# Fitting a minibinder to a DUF2283 protein

The target is a DUF2283 domain-containing protein from Bradyrhizobium: MQSMNDATQVEYDAETRTAIVTFAEDDVDMINVIACCVHGSGGRVEIIRIFARQRLAAEYRRNDDGFDLVARQTLQ

The starting design is a 77-residue minibinder: SEEELIEIAERVIEEGIEFLNYLLGPEALKEEPEFIIEFDGDKDTLEVEGKGKLAKEMKIYLFVALSEALYEYRKAQ

The predicted pose of the binder on its target:
Amino acid sequence: MQSMNDATQVEYDAETRTAIVTFAEDDVDMINVIACCVHGSGGRVEIIRIFARQRLAAEYRRNDDGFDLVARQTLQ
Amino acid sequence: SEEELIEIAERVIEEGIEFLNYLLGPEALKEEPEFIIEFDGDKDTLEVEGKGKLAKEMKIYLFVALSEALYEYRKAQ
Repeated sequence: MQSMNDATQVEYDAETRTAIVTFAEDDVDMINVIACCVHGSGGRVEIIRIFARQRLAAEYRRNDDGFDLVARQTLQ
Repeated sequence: SEEELIEIAERVIEEGIEFLNYLLGPEALKEEPEFIIEFDGDKDTLEVEGKGKLAKEMKIYLFVALSEALYEYRKAQ
């Protein structure tokens, strides 16, 4: 049982192509989250929303070249 | 139907392990991940849980990939 197992929640709606990932802590690897969402969806995902500690940490939206960061908290 | 859904989950897990080996490198897979697959006959759905260091990345991959696969499966019904 990993320390983050109970707190990490994932939702994906294949119809709206929106992934929502929720972490209990601020230490989030955004590159890995994006990679998992993109490859898991077969490239179909359009929006990736990442919450940390019940706050929006980042939101990414797909464009022609990849994903644009449209919102971010200072969580580096 | 249950058998088909479990088969989908097993394929998703197998592909996910291969992808995570690519993403995180072979050292990340030294801890053998365990996956529990539960079928809910009332809702005709699957739940998959993993253990170990890979649980976060694999959990993200599995829920996204399984949702896509189930979406396509249900459209084919």

Nothing here is measured: both the structures and the outcomes are computed predictions.

The site combines a target helix, including N32, C36 and G40, with strand residues such as V10 and Y12. The binder lays helix 3 across both, while helix 1 contacts the target helix. Each candidate mutates the current lead, the best design so far, and only improvements carry forward.

## Along helix 3

Problem: Binder Y71 rests against target loop residues A14 and E15. What would you expect from Y71P?

Solution: Expect weaker binding. P71 makes no lasting target contact. Proline removes the aromatic surface and lacks the backbone NH that helices use for hydrogen bonding, so both packing and helix shape may suffer.

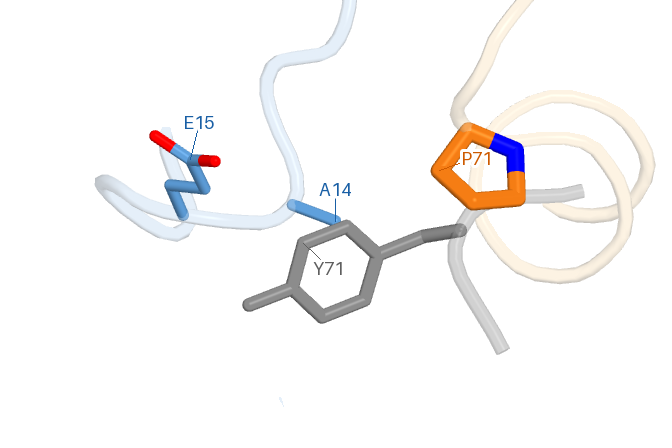
Y71P beside target A14 and E15, with the old side chain gray, the new one orange and target residues blue. Each close-up shows one of several predicted models, with close polar atoms joined by dashes; the description keeps to bonds found in a majority of the models.

Problem: Binder K59 touches target T8 and hydrogen-bonds to its backbone. True or false: K59I costs some binding.

Solution: False; predicted binding is retained. I59 keeps the T8 contact without the hydrogen bond, and binder I60 reaches target F23. That bond appears dispensable.

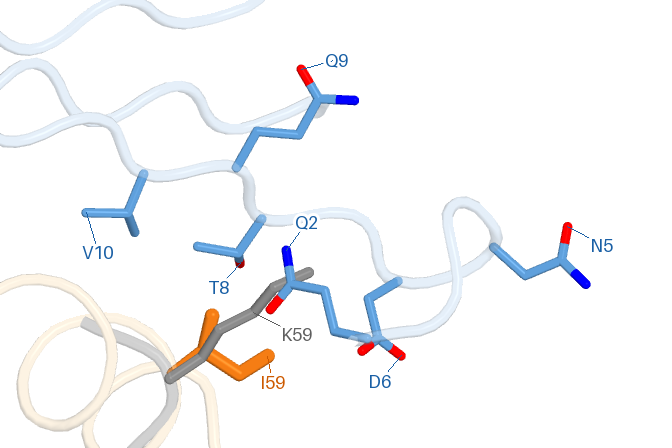
K59I near target D6, T8 and V10.

Problem: Binder I60 nestles among target V10, V21, V33 and C36, while binder Y61 covers target H39 and G40. Does the I60Y+Y61W variant bind less well than the current lead?

Solution: Yes, it is predicted to bind far less well. No reliable bound arrangement emerges, so there are no contacts to interpret. Two enlarged neighbors may overcrowd the interface.

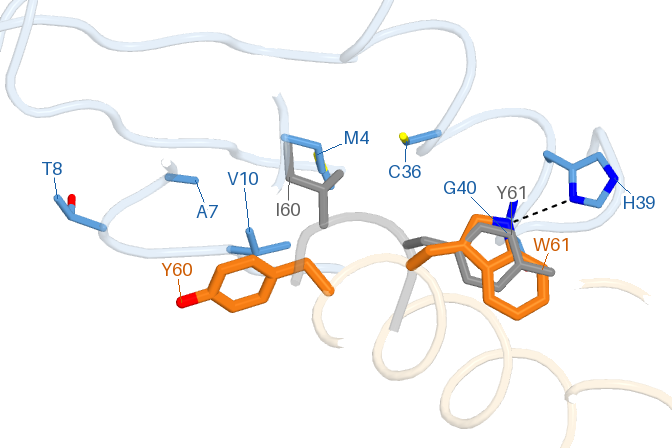
I60Y+Y61W with target V10, C36, H39 and G40.

Problem: Binder L23 lies against target N32 and A35, and binder K59 bonds to target T8. Say whether L23I+K59R hurts or helps.

Solution: It hurts predicted binding. I23 loses steady contact, and R59 only grazes target A7, T8 and V10. Binder K56 and E57 also let go of target F23 and C36. Both swaps preserve chemical character, which suggests that shape matters at one position or both.

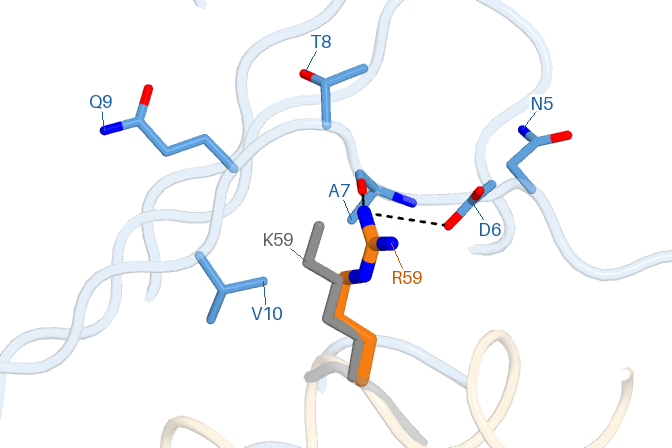
K59R beside target A7, T8 and V10.

Problem: Binder E57 touches target C36, and binder F63 touches target V10. Is the binder worse after E57M+F63W?

Solution: No, modelled binding is about the same. M57 spreads over target N32, V33 and C36, while W63 contacts target V10 and E11 and hydrogen-bonds to the V10 backbone. Extra contacts need not bring a gain.

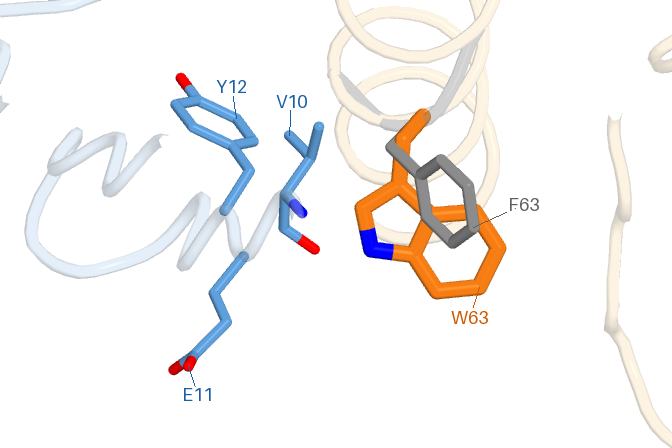
F63W alongside target V10, E11 and Y12.

Problem: Binder E57 still leans on target C36. Does E57A sacrifice binding strength?

Solution: No, computed strength is preserved. A57 only brushes C36, but binder Y61 now contacts it too. The glutamate seems to contribute little here.

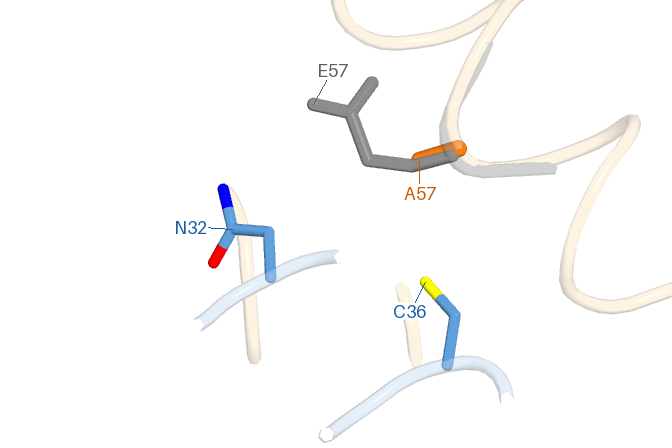
E57A near target N32 and C36.

## The target strand and the R44 edge

Problem: Binder F63 sits on target V10. Binder E68 contacts target Y12, S41 and R44, with a hydrogen bond to Y12 and a salt bridge to R44. What would you expect from F63K+E68Q?

Solution: Expect stronger binding, probably; this becomes the current lead. K63 still covers V10, Q68 keeps the packing and hydrogen bond, and binder E72 takes over the salt bridge. Lysine's long hydrocarbon stem may stand in for the ring, though neither mutation can be credited alone.

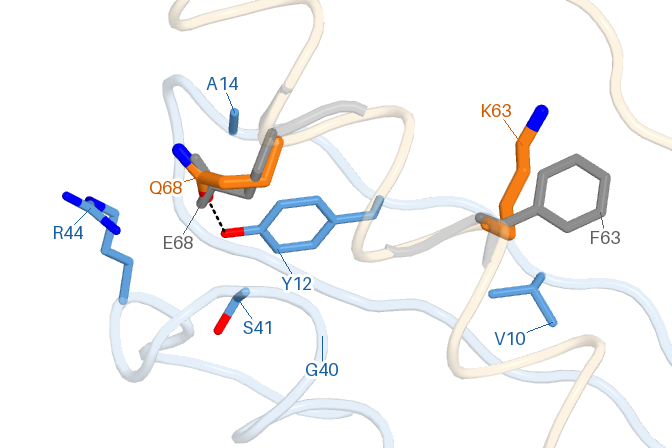
F63K+E68Q with target V10, Y12, S41 and R44.

Problem: Binder K51 occupies a loop without steady target contact, while binder Q68 hydrogen-bonds to target Y12. True or false: K51N+Q68M costs some binding.

Solution: True, predicted binding falls. N51 also stays off the target. M68 keeps glutamine's packing partners but loses the hydrogen bond, the likeliest cause, although the loop change could contribute.

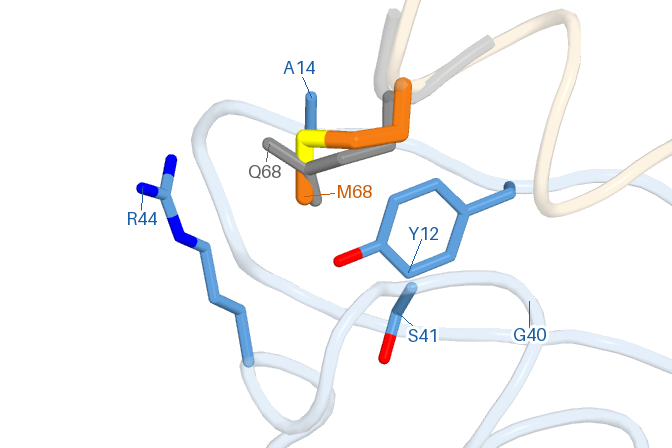
Q68M among target Y12, S41 and R44.

Problem: Binder I60 now contacts target V10, V21, F23 and C36. Does the I60Y variant bind less well than the current lead?

Solution: Yes, less well in the prediction. The binder shifts, and Y60 meets target M4, N5, A7 and V10, hydrogen-bonding to the T8 backbone. Tyrosine appears too large for the hydrophobic recess that isoleucine occupies.

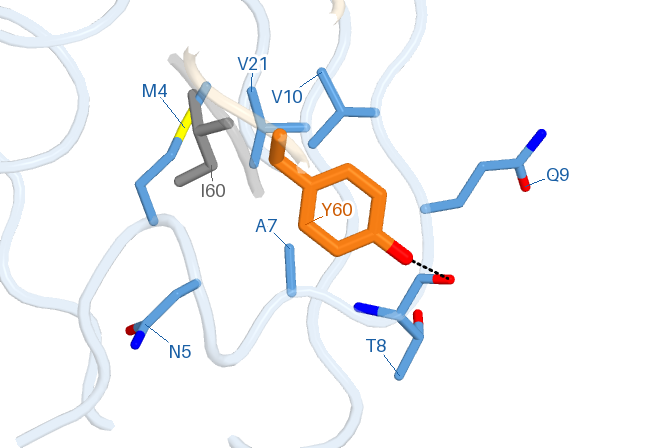
I60Y with target M4, N5, A7, T8 and V10.

## Around the target helix

Problem: Binder L23 touches target N32. Binder E57 hydrogen-bonds to that same residue and contacts target C36. Say whether L23W+E57M hurts or helps.

Solution: It helps predicted binding, and both mutations join the current lead. W23 hydrogen-bonds to N32 and covers target A35, M57 lies against N32 and C36, and binder S67 gains a bond to the target Y12 backbone. Tryptophan offers a broad ring plus an NH donor, so it may take over the polar role while methionine supplies packing.

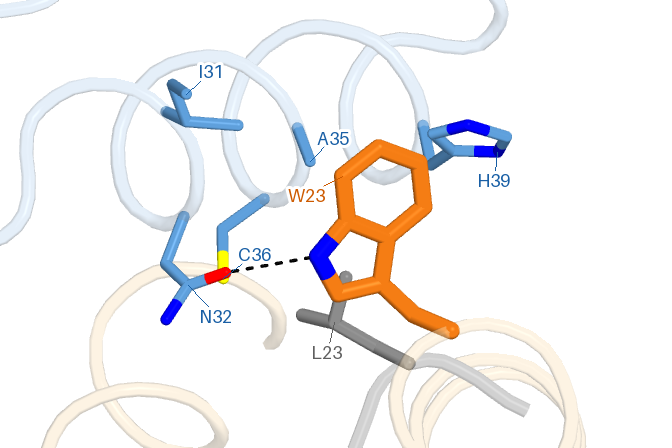
L23W beside target N32, A35 and C36.

Problem: Binder M57 contacts target N32 and C36, and binder Q68 bonds to target Y12. Is the binder worse after M57E+Q68E restores both starting residues?

Solution: Yes, it is predicted to bind worse. E57 hydrogen-bonds to N32, and E68 keeps the Y12 bond without regaining its salt bridge to target R44. Partly burying two charges may cost more than these bonds repay.

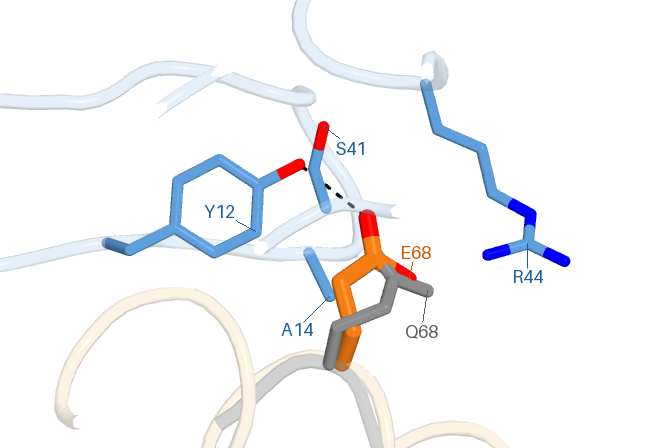
Q68E near target Y12, A14, S41 and R44.

Problem: Binder F19, on helix 1, meets target A35, C36 and H39. Does F19Y sacrifice binding strength?

Solution: Yes, computed strength drops. Y19 keeps C36 and H39 but loses A35, and binder W23 loses its hold on target N32 and A35. The added hydroxyl probably disturbs how the neighboring rings fit together.

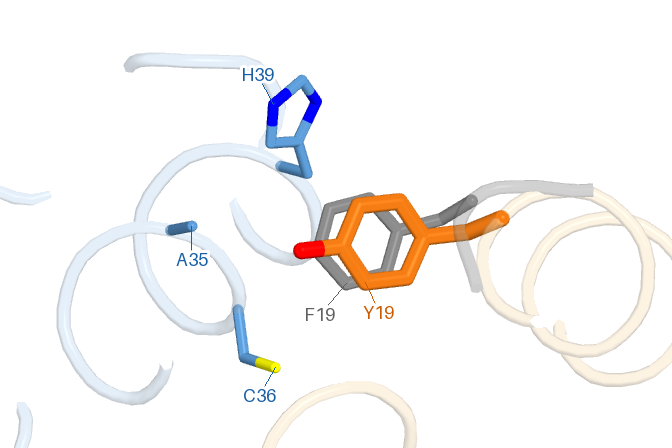
F19Y against target A35, C36 and H39.

Problem: Binder I60 sits among target V10, V21, F23 and C36, while binder E72 pairs with target R44. What would you expect from I60T+E72F?

Solution: Expect roughly unchanged binding. T60 retains V10 and C36, and F72 replaces the salt bridge with packing against R44. Threonine branches like isoleucine and may fit where tyrosine cannot, though the two mutations could also offset each other.

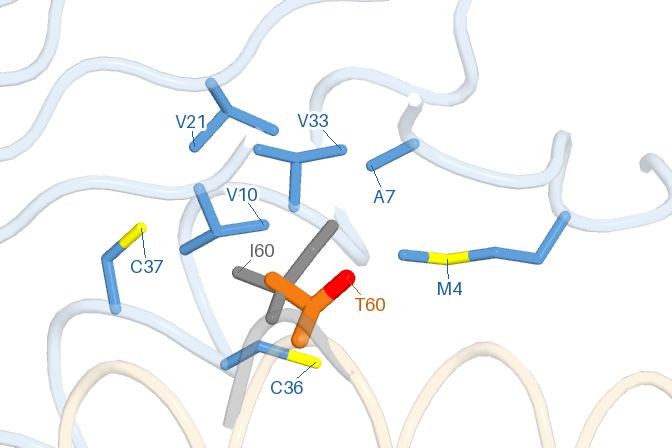
I60T among target V10, V21 and C36.

Problem: Binder A65 faces target G40, and binder S67 touches target Y12 and bonds to its backbone. True or false: A65E+S67H costs some binding.

Solution: False; modelled binding is retained. E65 still meets G40, and H67 preserves both interactions with Y12. These positions apparently have some room to spare.

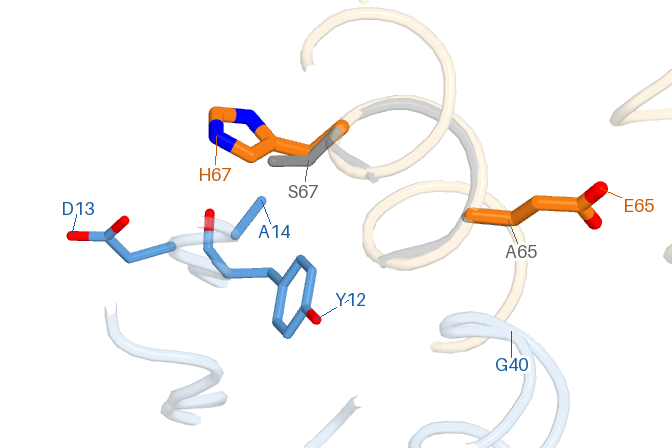
A65E+S67H with target Y12, D13, A14 and G40.

## The binder's second strand

Problem: Binder D44, on strand 2, has no stable contact with the target. Does the D44L variant bind less well than the current lead?

Solution: No, it is predicted to bind better and becomes the current lead. L44 makes no stable target contact either. Elsewhere, binder K53 gains packing with target M4 and a salt bridge to target D29, and binder K56 bonds to the M4 backbone, while some other contacts disappear. The effect looks indirect, perhaps through the binder's fold, since leucine suits strands better than aspartate.

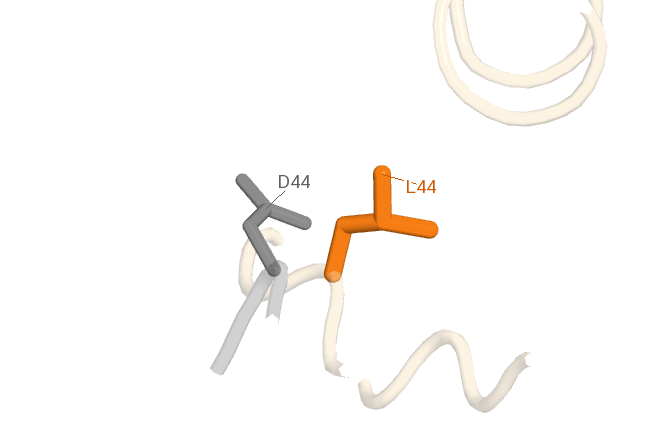
D44L, with no target residue close enough to be drawn.

## The contact face of helix 3

Problem: Binder K56 bonds to the target M4 backbone and touches target D6. Binder V64 fits among target Y12, C37, G40 and S41. Say whether K56P+V64I hurts or helps.

Solution: It hurts predicted binding. P56 touches M4 and D6 without the hydrogen bond. I64 adds target V10, but binder Q68 loses target S41. Proline may strain the helix, isoleucine may crowd the site, or both.

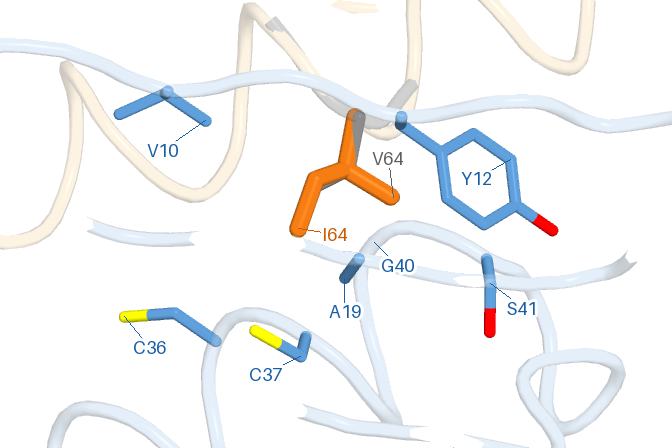
V64I among target V10, Y12, C37, G40 and S41.

Problem: Binder V64 sits between target Y12 and the target helix, and binder Y71 covers target A14 and E15. Is the binder worse after V64F+Y71H?

Solution: Yes, modelled binding is worse. H71 keeps both partners, while F64 adds target V10, A19 and C36 and loses S41. Binder K53 and K56 lose their links to target M4, and K53 its salt bridge. The bulky phenylalanine may reseat the helix, though histidine's smaller surface could also matter.

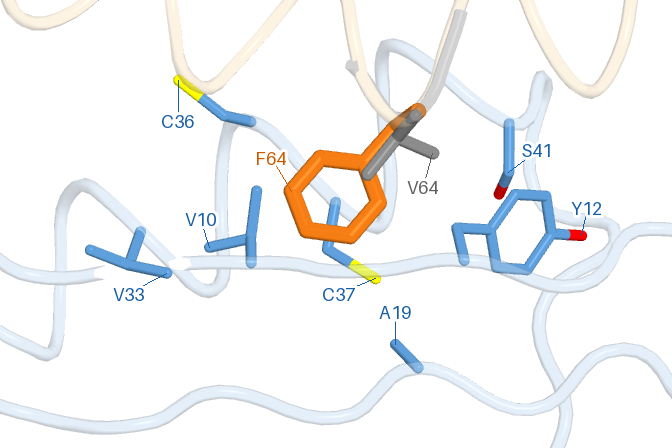
V64F with target V10, Y12, A19, C36 and C37.

Problem: Binder Y61 lies across target C36, H39 and G40. Does Y61R sacrifice binding strength?

Solution: Yes, predicted strength is sacrificed. R61 keeps C36 and G40 but trades packing against H39 for a hydrogen bond, and binder K53 loses target M4. A flat ring probably covers this glycine-containing patch better than a flexible, charged chain.

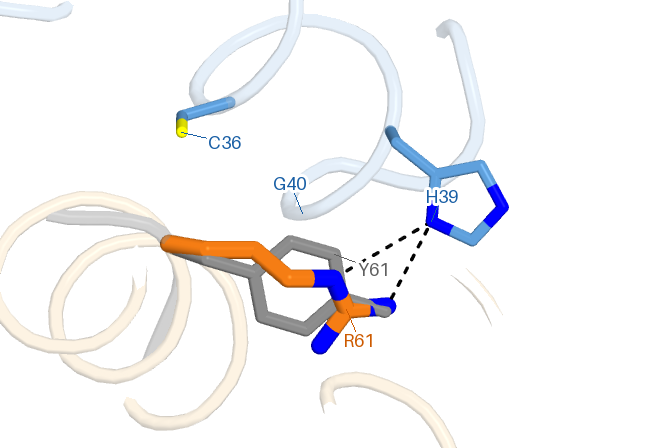
Y61R beside target C36, H39 and G40.

Problem: Binder M57 spans target M4, N32 and C36, while binder A65 faces target G40. What would you expect from M57I+A65Y?

Solution: Expect much weaker binding. I57 keeps N32 and C36, and Y65 still touches G40, but binder positions 53, 56 and 57 all lose interactions with M4. Isoleucine may lack methionine's reach, and tyrosine may be too bulky beside the target helix. Their shares of the loss cannot be separated.

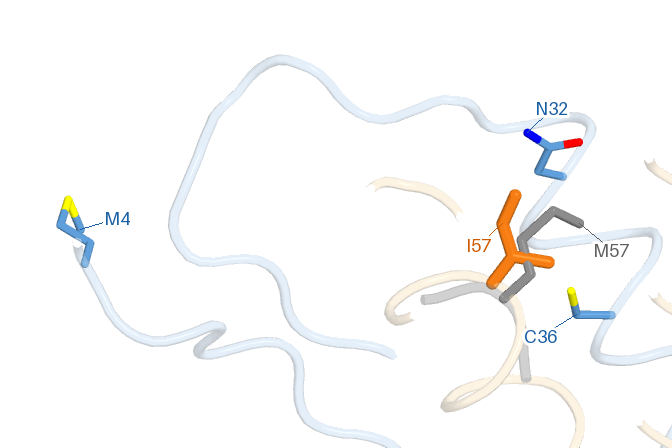
M57I near target M4, N32 and C36.

## What this target wants

The best design carries L23W+D44L+E57M+F63K+E68Q and is predicted to bind far better than the start, with a confidently modelled interface.

Its sequence is: SEEELIEIAERVIEEGIEFLNYWLGPEALKEEPEFIIEFDGDKLTLEVEGKGKLAKMMKIYLKVALSQALYEYRKAQ

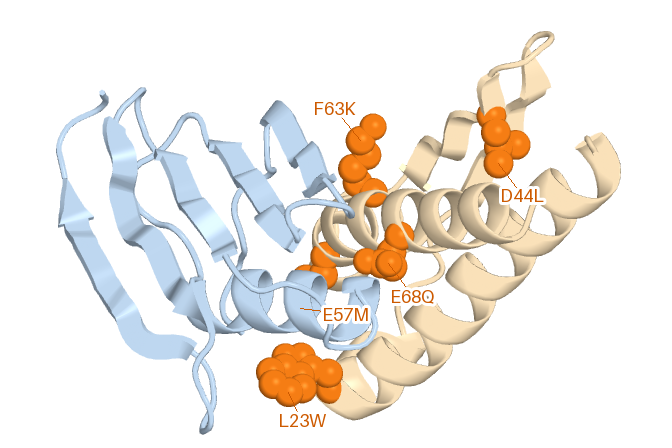
The final complex, with the target pale blue, the binder pale orange and side chains that differ from the start as orange spheres.

The predictions favor a binder helix with compact hydrophobic residues, I60 and V64, between the target's strand and helix, and an aromatic Y61 over target H39 and G40. Binder F19, W23 and flexible M57 cover more of the target helix, though the last two show their benefit only as a pair.

Toward the helix's far end, they favor a neutral hydrogen-bonding partner for target Y12, binder Q68, introduced alongside K63. Binder Y71 covers target A14 and E15, and binder E72 pairs with target R44. Away from the interface, leucine is preferred to aspartate at binder position 44, while positions 59, 63, 67 and 72 tolerate some variety.

The predictions disfavor tyrosine at binder positions 19 and 60, arginine at 61 and proline in helix 3. Larger residues at 64, methionine at 68 and M57I+A65Y also look unfavorable, although that evidence comes only from paired mutations.